The surface to be covered was largely hydrophobic and helical, rich in aromatic side chains and edged with charged ones. A binder had to bury those rings without stranding polar groups away from water. The target was a reverse transcriptase zinc-binding domain-containing protein from Brachypodium distachyon, and the binder was a 78-residue minibinder. All structures and outcomes were computed, not measured in a laboratory.

Target sequence: MTLKTGDDNHCVLCQLRVLEDWQHLFFSCVFSRRIWAFLQIDWCSGPSIDVVVQRTVISFGHPFLFEVVAFACWHIWKQRNGPIFADVAPSFRSWRVAFVHDLSLLKHRFKPGLVTRFTAWLDSLLYDTCNSTVGLVGFNKLL

Starting design: MEEFDFADEDFDFSEELGPEFSYEFDEDDEGDIEAMLVEEDDKLHLYIKIGGKVYRYPVRNFSEALLIFIFKIVRANQ

The two are predicted to dock like this:
Amino acid sequence: MTLKTGDDNHCVLCQLRVLEDWQHLFFSCVFSRRIWAFLQIDWCSGPSIDVVVQRTVISFGHPFLFEVVAFACWHIWKQRNGPIFADVAPSFRSWRVAFVHDLSLLKHRFKPGLVTRFTAWLDSLLYDTCNSTVGLVGFNKLL
Amino acid sequence: MEEFDFADEDFDFSEELGPEFSYEFDEDDEGDIEAMLVEEDDKLHLYIKIGGKVYRYPVRNFSEALLIFIFKIVRANQ
Repeated sequence: MTLKTGDDNHCVLCQLRVLEDWQHLFFSCVFSRRIWAFLQIDWCSGPSIDVVVQRTVISFGHPFLFEVVAFACWHIWKQRNGPIFADVAPSFRSWRVAFVHDLSLLKHRFKPGLVTRFTAWLDSLLYDTCNSTVGLVGFNKLL
Repeated sequence: MEEFDFADEDFDFSEELGPEFSYEFDEDDEGDIEAMLVEEDDKLHLYIKIGGKVYRYPVRNFSEALLIFIFKIVRANQ
């Protein structure tokens, strides 16, 4: 688990020794693609990021898409740093826990009308997760 | 899509940001981060709060804002 130094810039998330650049780390890596699938964003569905963003804004339907994408990227970065600096293996579950926690704090910056929309959206995201994980009942006592 | 509905009242950074904030990358950021993409005066701006400092970047679109944000968090190296 000791990370290589010098000329070895391989991605620690995908385990295939692919060269790490920011486009791979945040978008192309198998680890990150799972995250985007969870958020229903397919960066490769169009000829450019601008086109994908335009389509995603329409389908997402809320004004906080950038903040969702930004916090997703932030927590991908933290997952990348875990193996490098703390000898902690990356995991989608730990990404999701940290992402949801930080994202839930963002609502304190919103006006009440937007808070209601944001909360409903976040609950819908978590409800789908609970339905996929049968038998794990905890903080998902929402309709 | 005919409405991009970022009204200023829908977002509440702790400060109404103006030109008194410096546009700079801070390599010693402490790990608490907030970001918002806001339309002001028919122009799009990215706000990033890192380590108690707030940075404001005029941007042309979502893609530019995302790139700036990504480079900011990578430079934080924490």

The starting design, the first lead, met the target mainly through its second helix, assisted by two strands and a loop.

## Trial 1: Leu37Phe/Leu66Met

With Leu37Phe/Leu66Met, the binder was predicted to bind far less readily. Strand residue Leu37 had rested on target Phe66, and helical Leu66 on target Phe27 and Val69. No reliable pose emerged, so the cause could only be inferred: a bulkier ring or a more flexible chain may have fitted poorly.

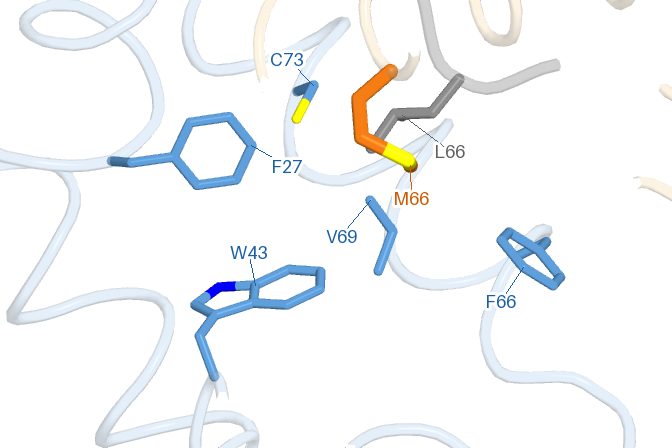
Leu66Met with target Phe27, Phe66 and Val69; close-ups show old side chains gray, new ones orange and target residues blue. The close-ups each come from a single predicted structure, whose polar contacts are dashed; some don't hold up in repeat predictions, and the text doesn't count them.

## Trial 2: Glu34Ala/Ile70Val

The computed outcome of Glu34Ala/Ile70Val for target engagement was a large loss. Alanine removed the first strand's salt bridge to target Arg109, while valine shortened a helix residue nestled among target Trp22, Phe26, Phe27 and Cys73. The variant could not be placed with confidence, and either change could have been responsible.

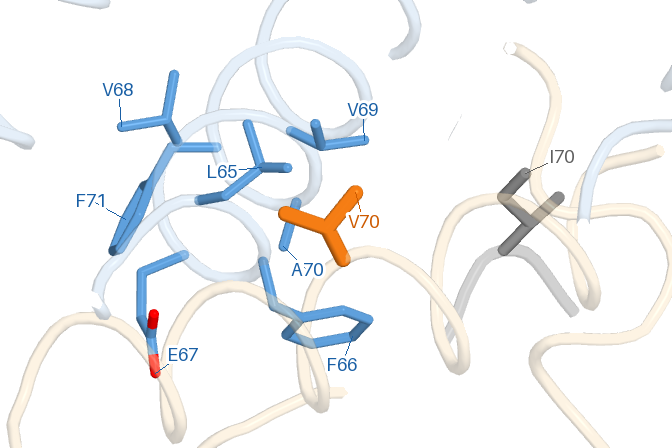
Ile70Val, with the variant laid onto the earlier design's pose, and target Phe66, Val69 and Ala70.

## Trial 3: Met36Arg/Leu67Gln

Introducing Met36Arg/Leu67Gln increased the predicted affinity. On the first strand, Met36 had only grazed the target, whereas Arg36 lay against target Glu67, plausibly benefiting from its opposite charge. Gln67 kept the helix's contact with target Trp22, and binder Ser63 and Leu66 gained hydrophobic neighbors, although Leu37 lost its backbone hydrogen bond. Neither substitution was tested alone, and both entered the current lead.

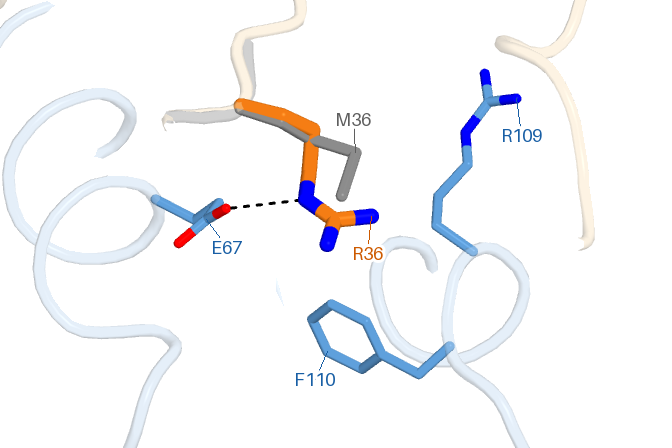
Met36Arg with target Glu67, Arg109 and Phe110.

## Trial 4: Val74Ser/Asn77Leu

Val74Ser/Asn77Leu amounted to a major downgrade in modelled binding. Late in the helix, Val74 had touched target Leu3, Phe26 and Trp77; the small, polar serine reached only Trp77. In the following loop, leucine forfeited the hydrogen bond from Asn77 to that tryptophan. The pose moved, and both losses may have contributed.

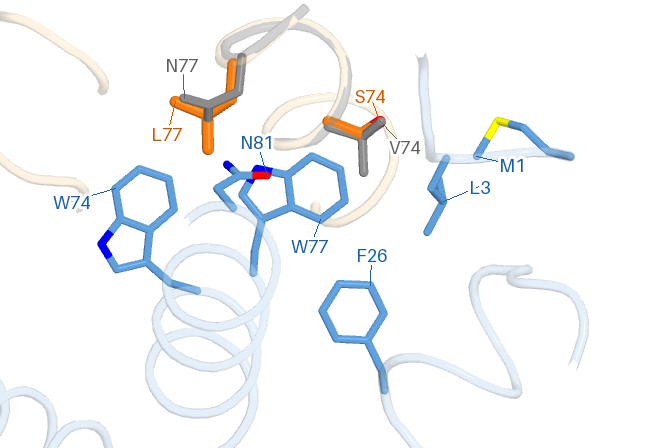
Val74Ser/Asn77Leu with target Leu3, Phe26 and Trp77.

## Trial 5: Pro19Gly/Ile33Met

Versus the current lead, Pro19Gly/Ile33Met was predicted to be about as good a binder. Loop position 19 made no persistent contact with either side chain. In another loop, the longer Met33 kept target Trp74 and also reached target Phe71, but the pose shifted, trading contacts elsewhere. The pair was not retained.

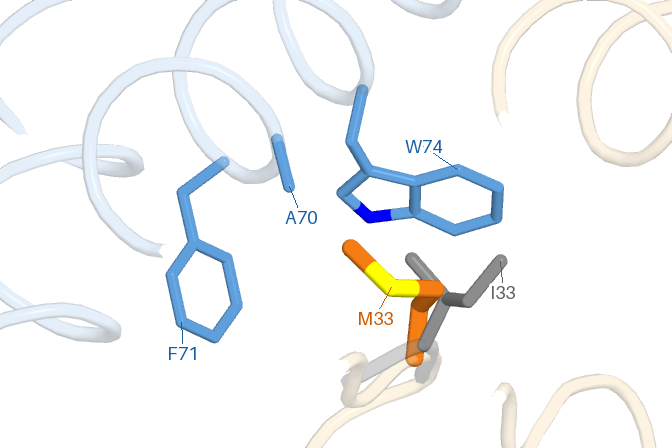
Ile33Met with target Ala70, Phe71 and Trp74.

## Trial 6: Gly31Asp/Ser63Ala

Gly31Asp/Ser63Ala produced essentially no shift in expected binding. Loop residue Gly31 had only brushed target Trp74, while aspartate formed a salt bridge with target Lys78 in an altered pose. Exposed ion pairs often gain little, because water competes for them. On the helix, Ala63 touched target Ile49 as serine had, suggesting that the hydroxyl was dispensable.

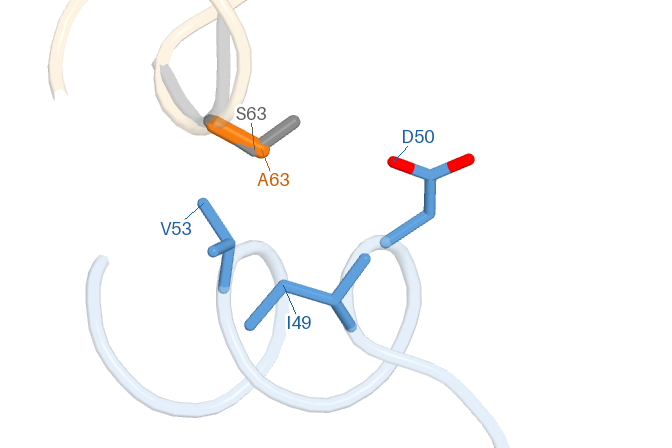
Ser63Ala with target Ile49, Asp50 and Val53.

## Trial 7: Ile33Met/Ile73Met

With Ile33Met/Ile73Met, the binder was predicted to bind about as before. Met33 again reached target Phe71. On the helix, Met73 kept target Phe26, Trp74 and Trp77 and added Cys73, but lacked the backbone hydrogen bond to Trp77. Lost contacts at binder Phe62, Ser63 and Leu66 may also have offset the gains.

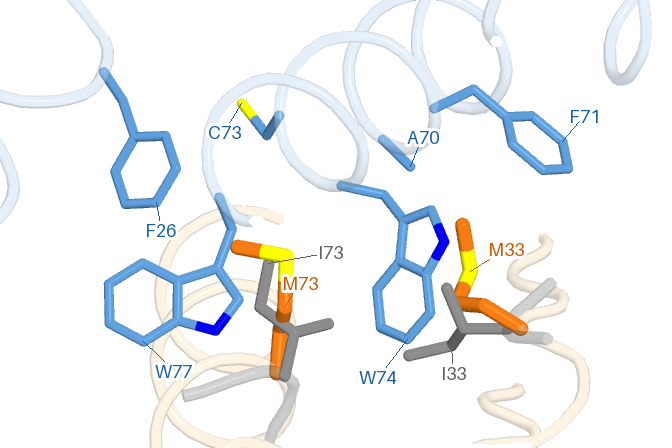
Ile33Met/Ile73Met with target Phe26, Phe71, Trp74 and Trp77.

## Trial 8: Phe25Ala/Ile33Tyr

The modelled outcome of Phe25Ala/Ile33Tyr for engagement was a loss. Loop residue Phe25 had lain against target Arg109, a contact alanine did not keep. Tyr33 touched only target Trp74, as isoleucine had, while the pose shifted and binder Ile73 stopped packing against target Trp77. The rigid ring may have been awkward here, though its effect was not isolated.

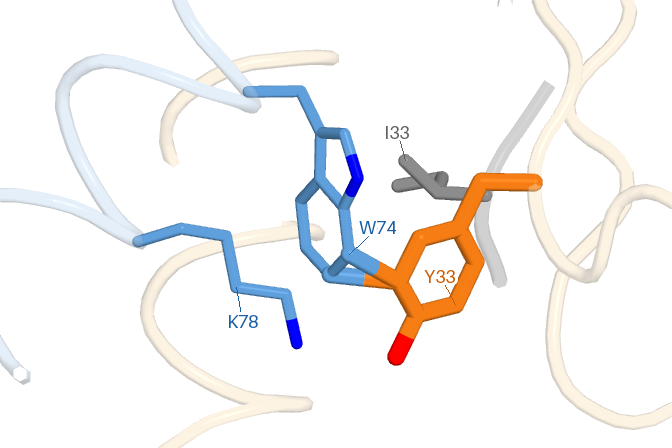
Ile33Tyr with target Trp74 and Lys78.

## Trial 9: Leu37Ile/Phe69Leu

Introducing Leu37Ile/Phe69Leu decreased the predicted affinity. Ile37 still met target Phe66, and helical Leu69 touched that ring as well as target Ala70, the partner of Phe69. However, the pose moved and binder Leu66 lost target Phe66 and Val69, suggesting that the reshaped side chains had reseated the helix less favorably.

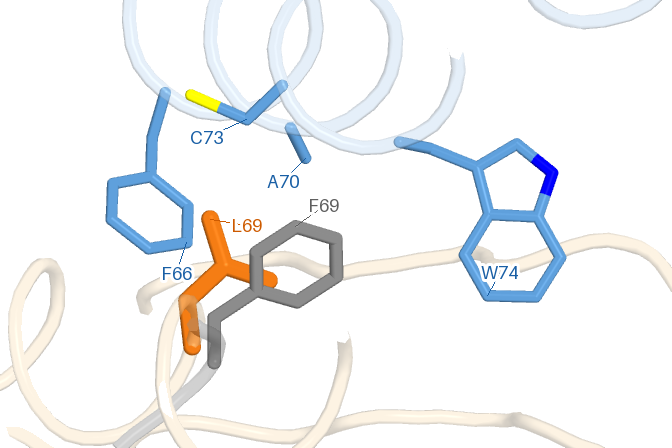
Phe69Leu with target Phe66, Ala70 and Trp74.

## Trial 10: Leu37Ile/Phe69Asn

Leu37Ile/Phe69Asn was a severe downgrade in computed binding, leaving no dependable pose. It differed from the preceding variant only at binder position 69, so asparagine fared worse there than leucine. Burying a polar amide against target Ala70 probably cost hydration without adequate compensation.

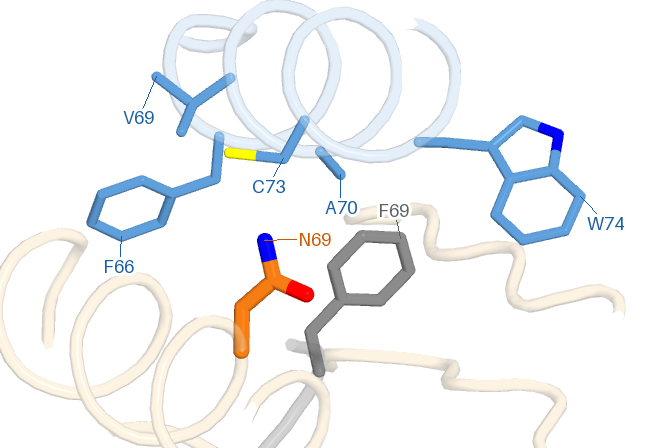
Phe69Asn with target Phe66, Ala70 and Trp74.

## Trial 11: Tyr23Ala/Arg36Leu

Versus the current lead, Tyr23Ala/Arg36Leu was predicted to bind about equally well. Alanine gave up the contact between loop residue Tyr23 and target Arg109. Leu36 touched target Glu67, Leu106 and Arg109, and binder Leu37 regained its backbone hydrogen bond in a shifted pose. Hydrophobic contact could apparently stand in for charge at position 36.

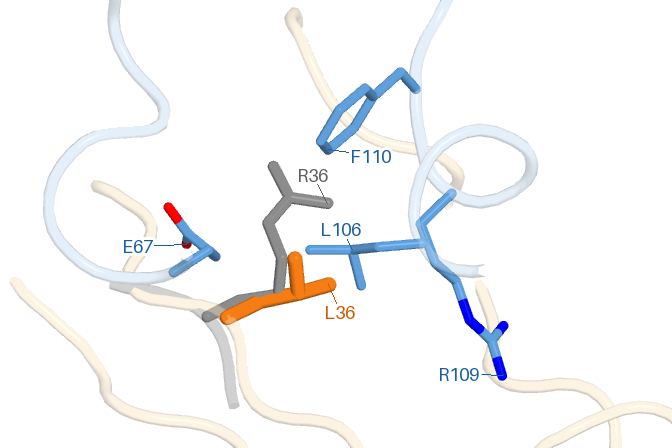
Arg36Leu with target Glu67, Leu106 and Arg109.

## Trial 12: Phe25Leu/Phe71His

Phe25Leu/Phe71His gave no appreciable shift in modelled binding. Loop position 25 lost target Arg109, and helix position 71 lost target Met1 and Trp22. Binder Phe4 and Phe6 found new contacts, with target Trp43 and Trp22 among their partners, and may have compensated. Neither original ring appeared essential.

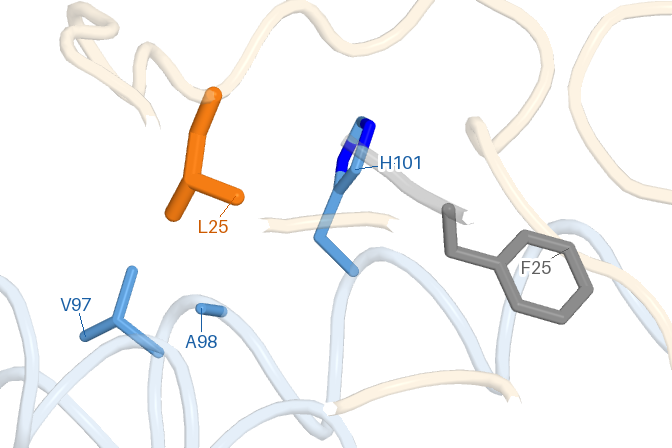
Phe25Leu, with the old binder laid onto the new pose, and target Val97, Ala98 and His101.

## Trial 13: Leu37Lys/Phe69Trp

With Leu37Lys/Phe69Trp, the binder was expected to bind much less readily. Both positions kept their partners and added hydrogen bonds, Lys37 through its backbone to target Glu67 and Trp69 to the backbone of target Ala70. Binder Ser63 and Ile73 lost some packing, but the contacts explained the large decline poorly. A charge beside target Phe66, or an oversized indole, may have been costly.

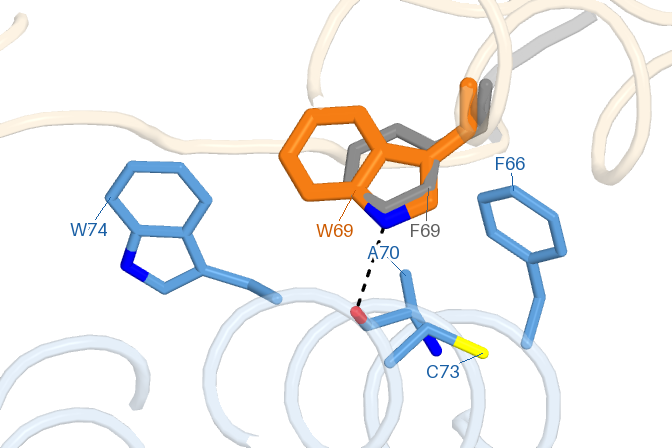
Phe69Trp with target Phe66, Ala70 and Trp74.

## Trial 14: Ile33Met/Lys49Arg

The predicted outcome of Ile33Met/Lys49Arg for engagement was an improvement. Met33 spanned target Phe71 and Trp74, and the pose shifted to bring binder Ile50 onto Trp74. On the second strand, Lys49 had lacked a lasting contact, while Arg49 approached the like-charged target Arg109. Met33 had twice appeared in neutral pairs, hinting at a role for arginine that its contacts did not explain. Both substitutions joined the current lead.

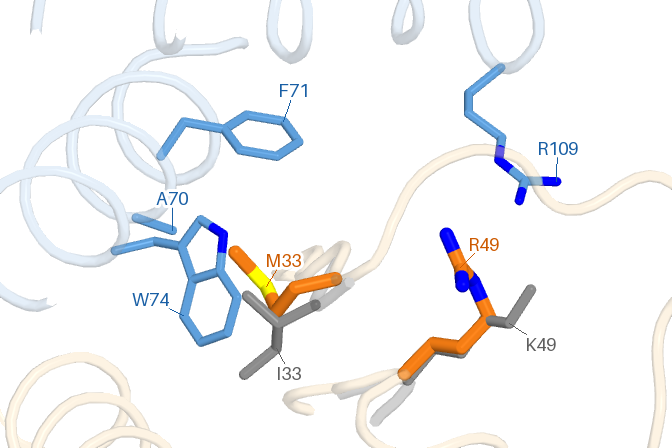
Ile33Met/Lys49Arg with target Phe71, Trp74 and Arg109.

## Trial 15: Ile73Met/Asn77Thr

Introducing Ile73Met/Asn77Thr left the predicted affinity about unchanged, and the current lead stood. Met73 exchanged a backbone hydrogen bond to target Trp77 for packing against it. Asn77 had only skimmed this lead's interface, whereas Thr77 touched target Trp74 and hydrogen-bonded to Trp77. Binder Val74 lost target Phe26, perhaps balancing that gain.

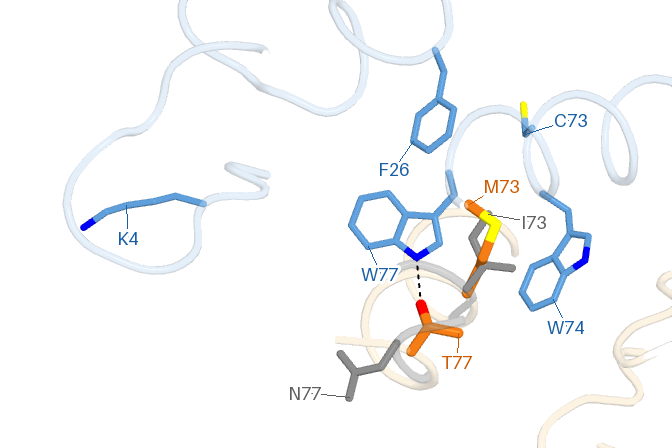
Ile73Met/Asn77Thr with target Phe26, Trp74 and Trp77.

## Trial 16: Leu37Gln/Ile70Phe

Leu37Gln/Ile70Phe was a downgrade in computed binding. Gln37 stayed on target Phe66 and made a backbone hydrogen bond to target Glu67. Phe70 added target Cys73 to its aromatic partners, but binder Ile73 lost Cys73 and Val74 lost target Phe26. The ring may have displaced its neighbors, or the amide may have suited Phe66 poorly.

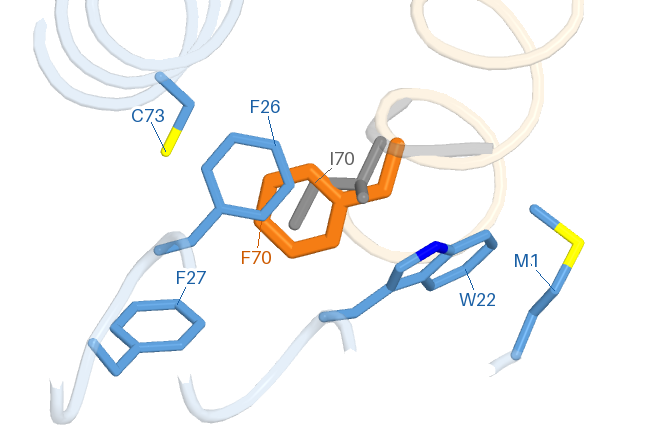
Leu37Gln/Ile70Phe is represented by Ile70Phe alone, with target Trp22, Phe26, Phe27 and Cys73.

## The final design

The best design, from trial 14, carried Ile33Met/Met36Arg/Lys49Arg/Leu67Gln. It had a confidently modelled interface and was predicted to bind better than the starting design.

Final sequence: MEEFDFADEDFDFSEELGPEFSYEFDEDDEGDMEARLVEEDDKLHLYIRIGGKVYRYPVRNFSEALQIFIFKIVRANQ

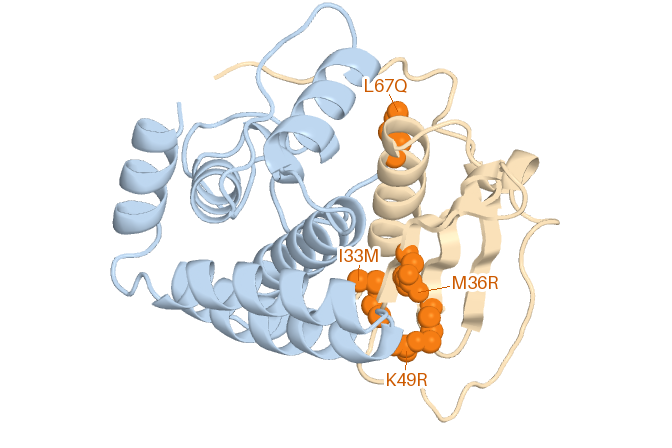
The whole final complex, with the target pale blue, the binder pale orange and side chains that differ from the start as orange spheres.

The predictions favored a closely fitted hydrophobic core. Binder Leu37, Leu46, Phe62, Ala65 and Phe69 surrounded target Phe66, with Leu66 on target Val69. Binder Ile70, Ile73 and Val74 covered the aromatic patch formed by target Trp22, Phe26, Phe27, Trp74 and Trp77, while Met33 and Ile50 also engaged Trp74. Methionine was tolerated at position 73.

At the rim, the predictions favored complementary charge: binder Asp29 and Glu34 paired with target Arg109, Asp32 with Lys78, and Arg36 with Glu67. Arg49 was an unexplained exception, and positions 36, 63, 67 and 71 accepted both polar and nonpolar side chains.

The predictions argued against resizing the core or making it polar. Every variant altering binder Leu37, Leu66, Phe69, Ile70 or Val74 fared worse, although paired substitutions left individual blame uncertain. Added hydrogen bonds did not rescue those variants, so the modelled preference was for leucine at 37 and 66, phenylalanine at 69, isoleucine at 70 and valine at 74.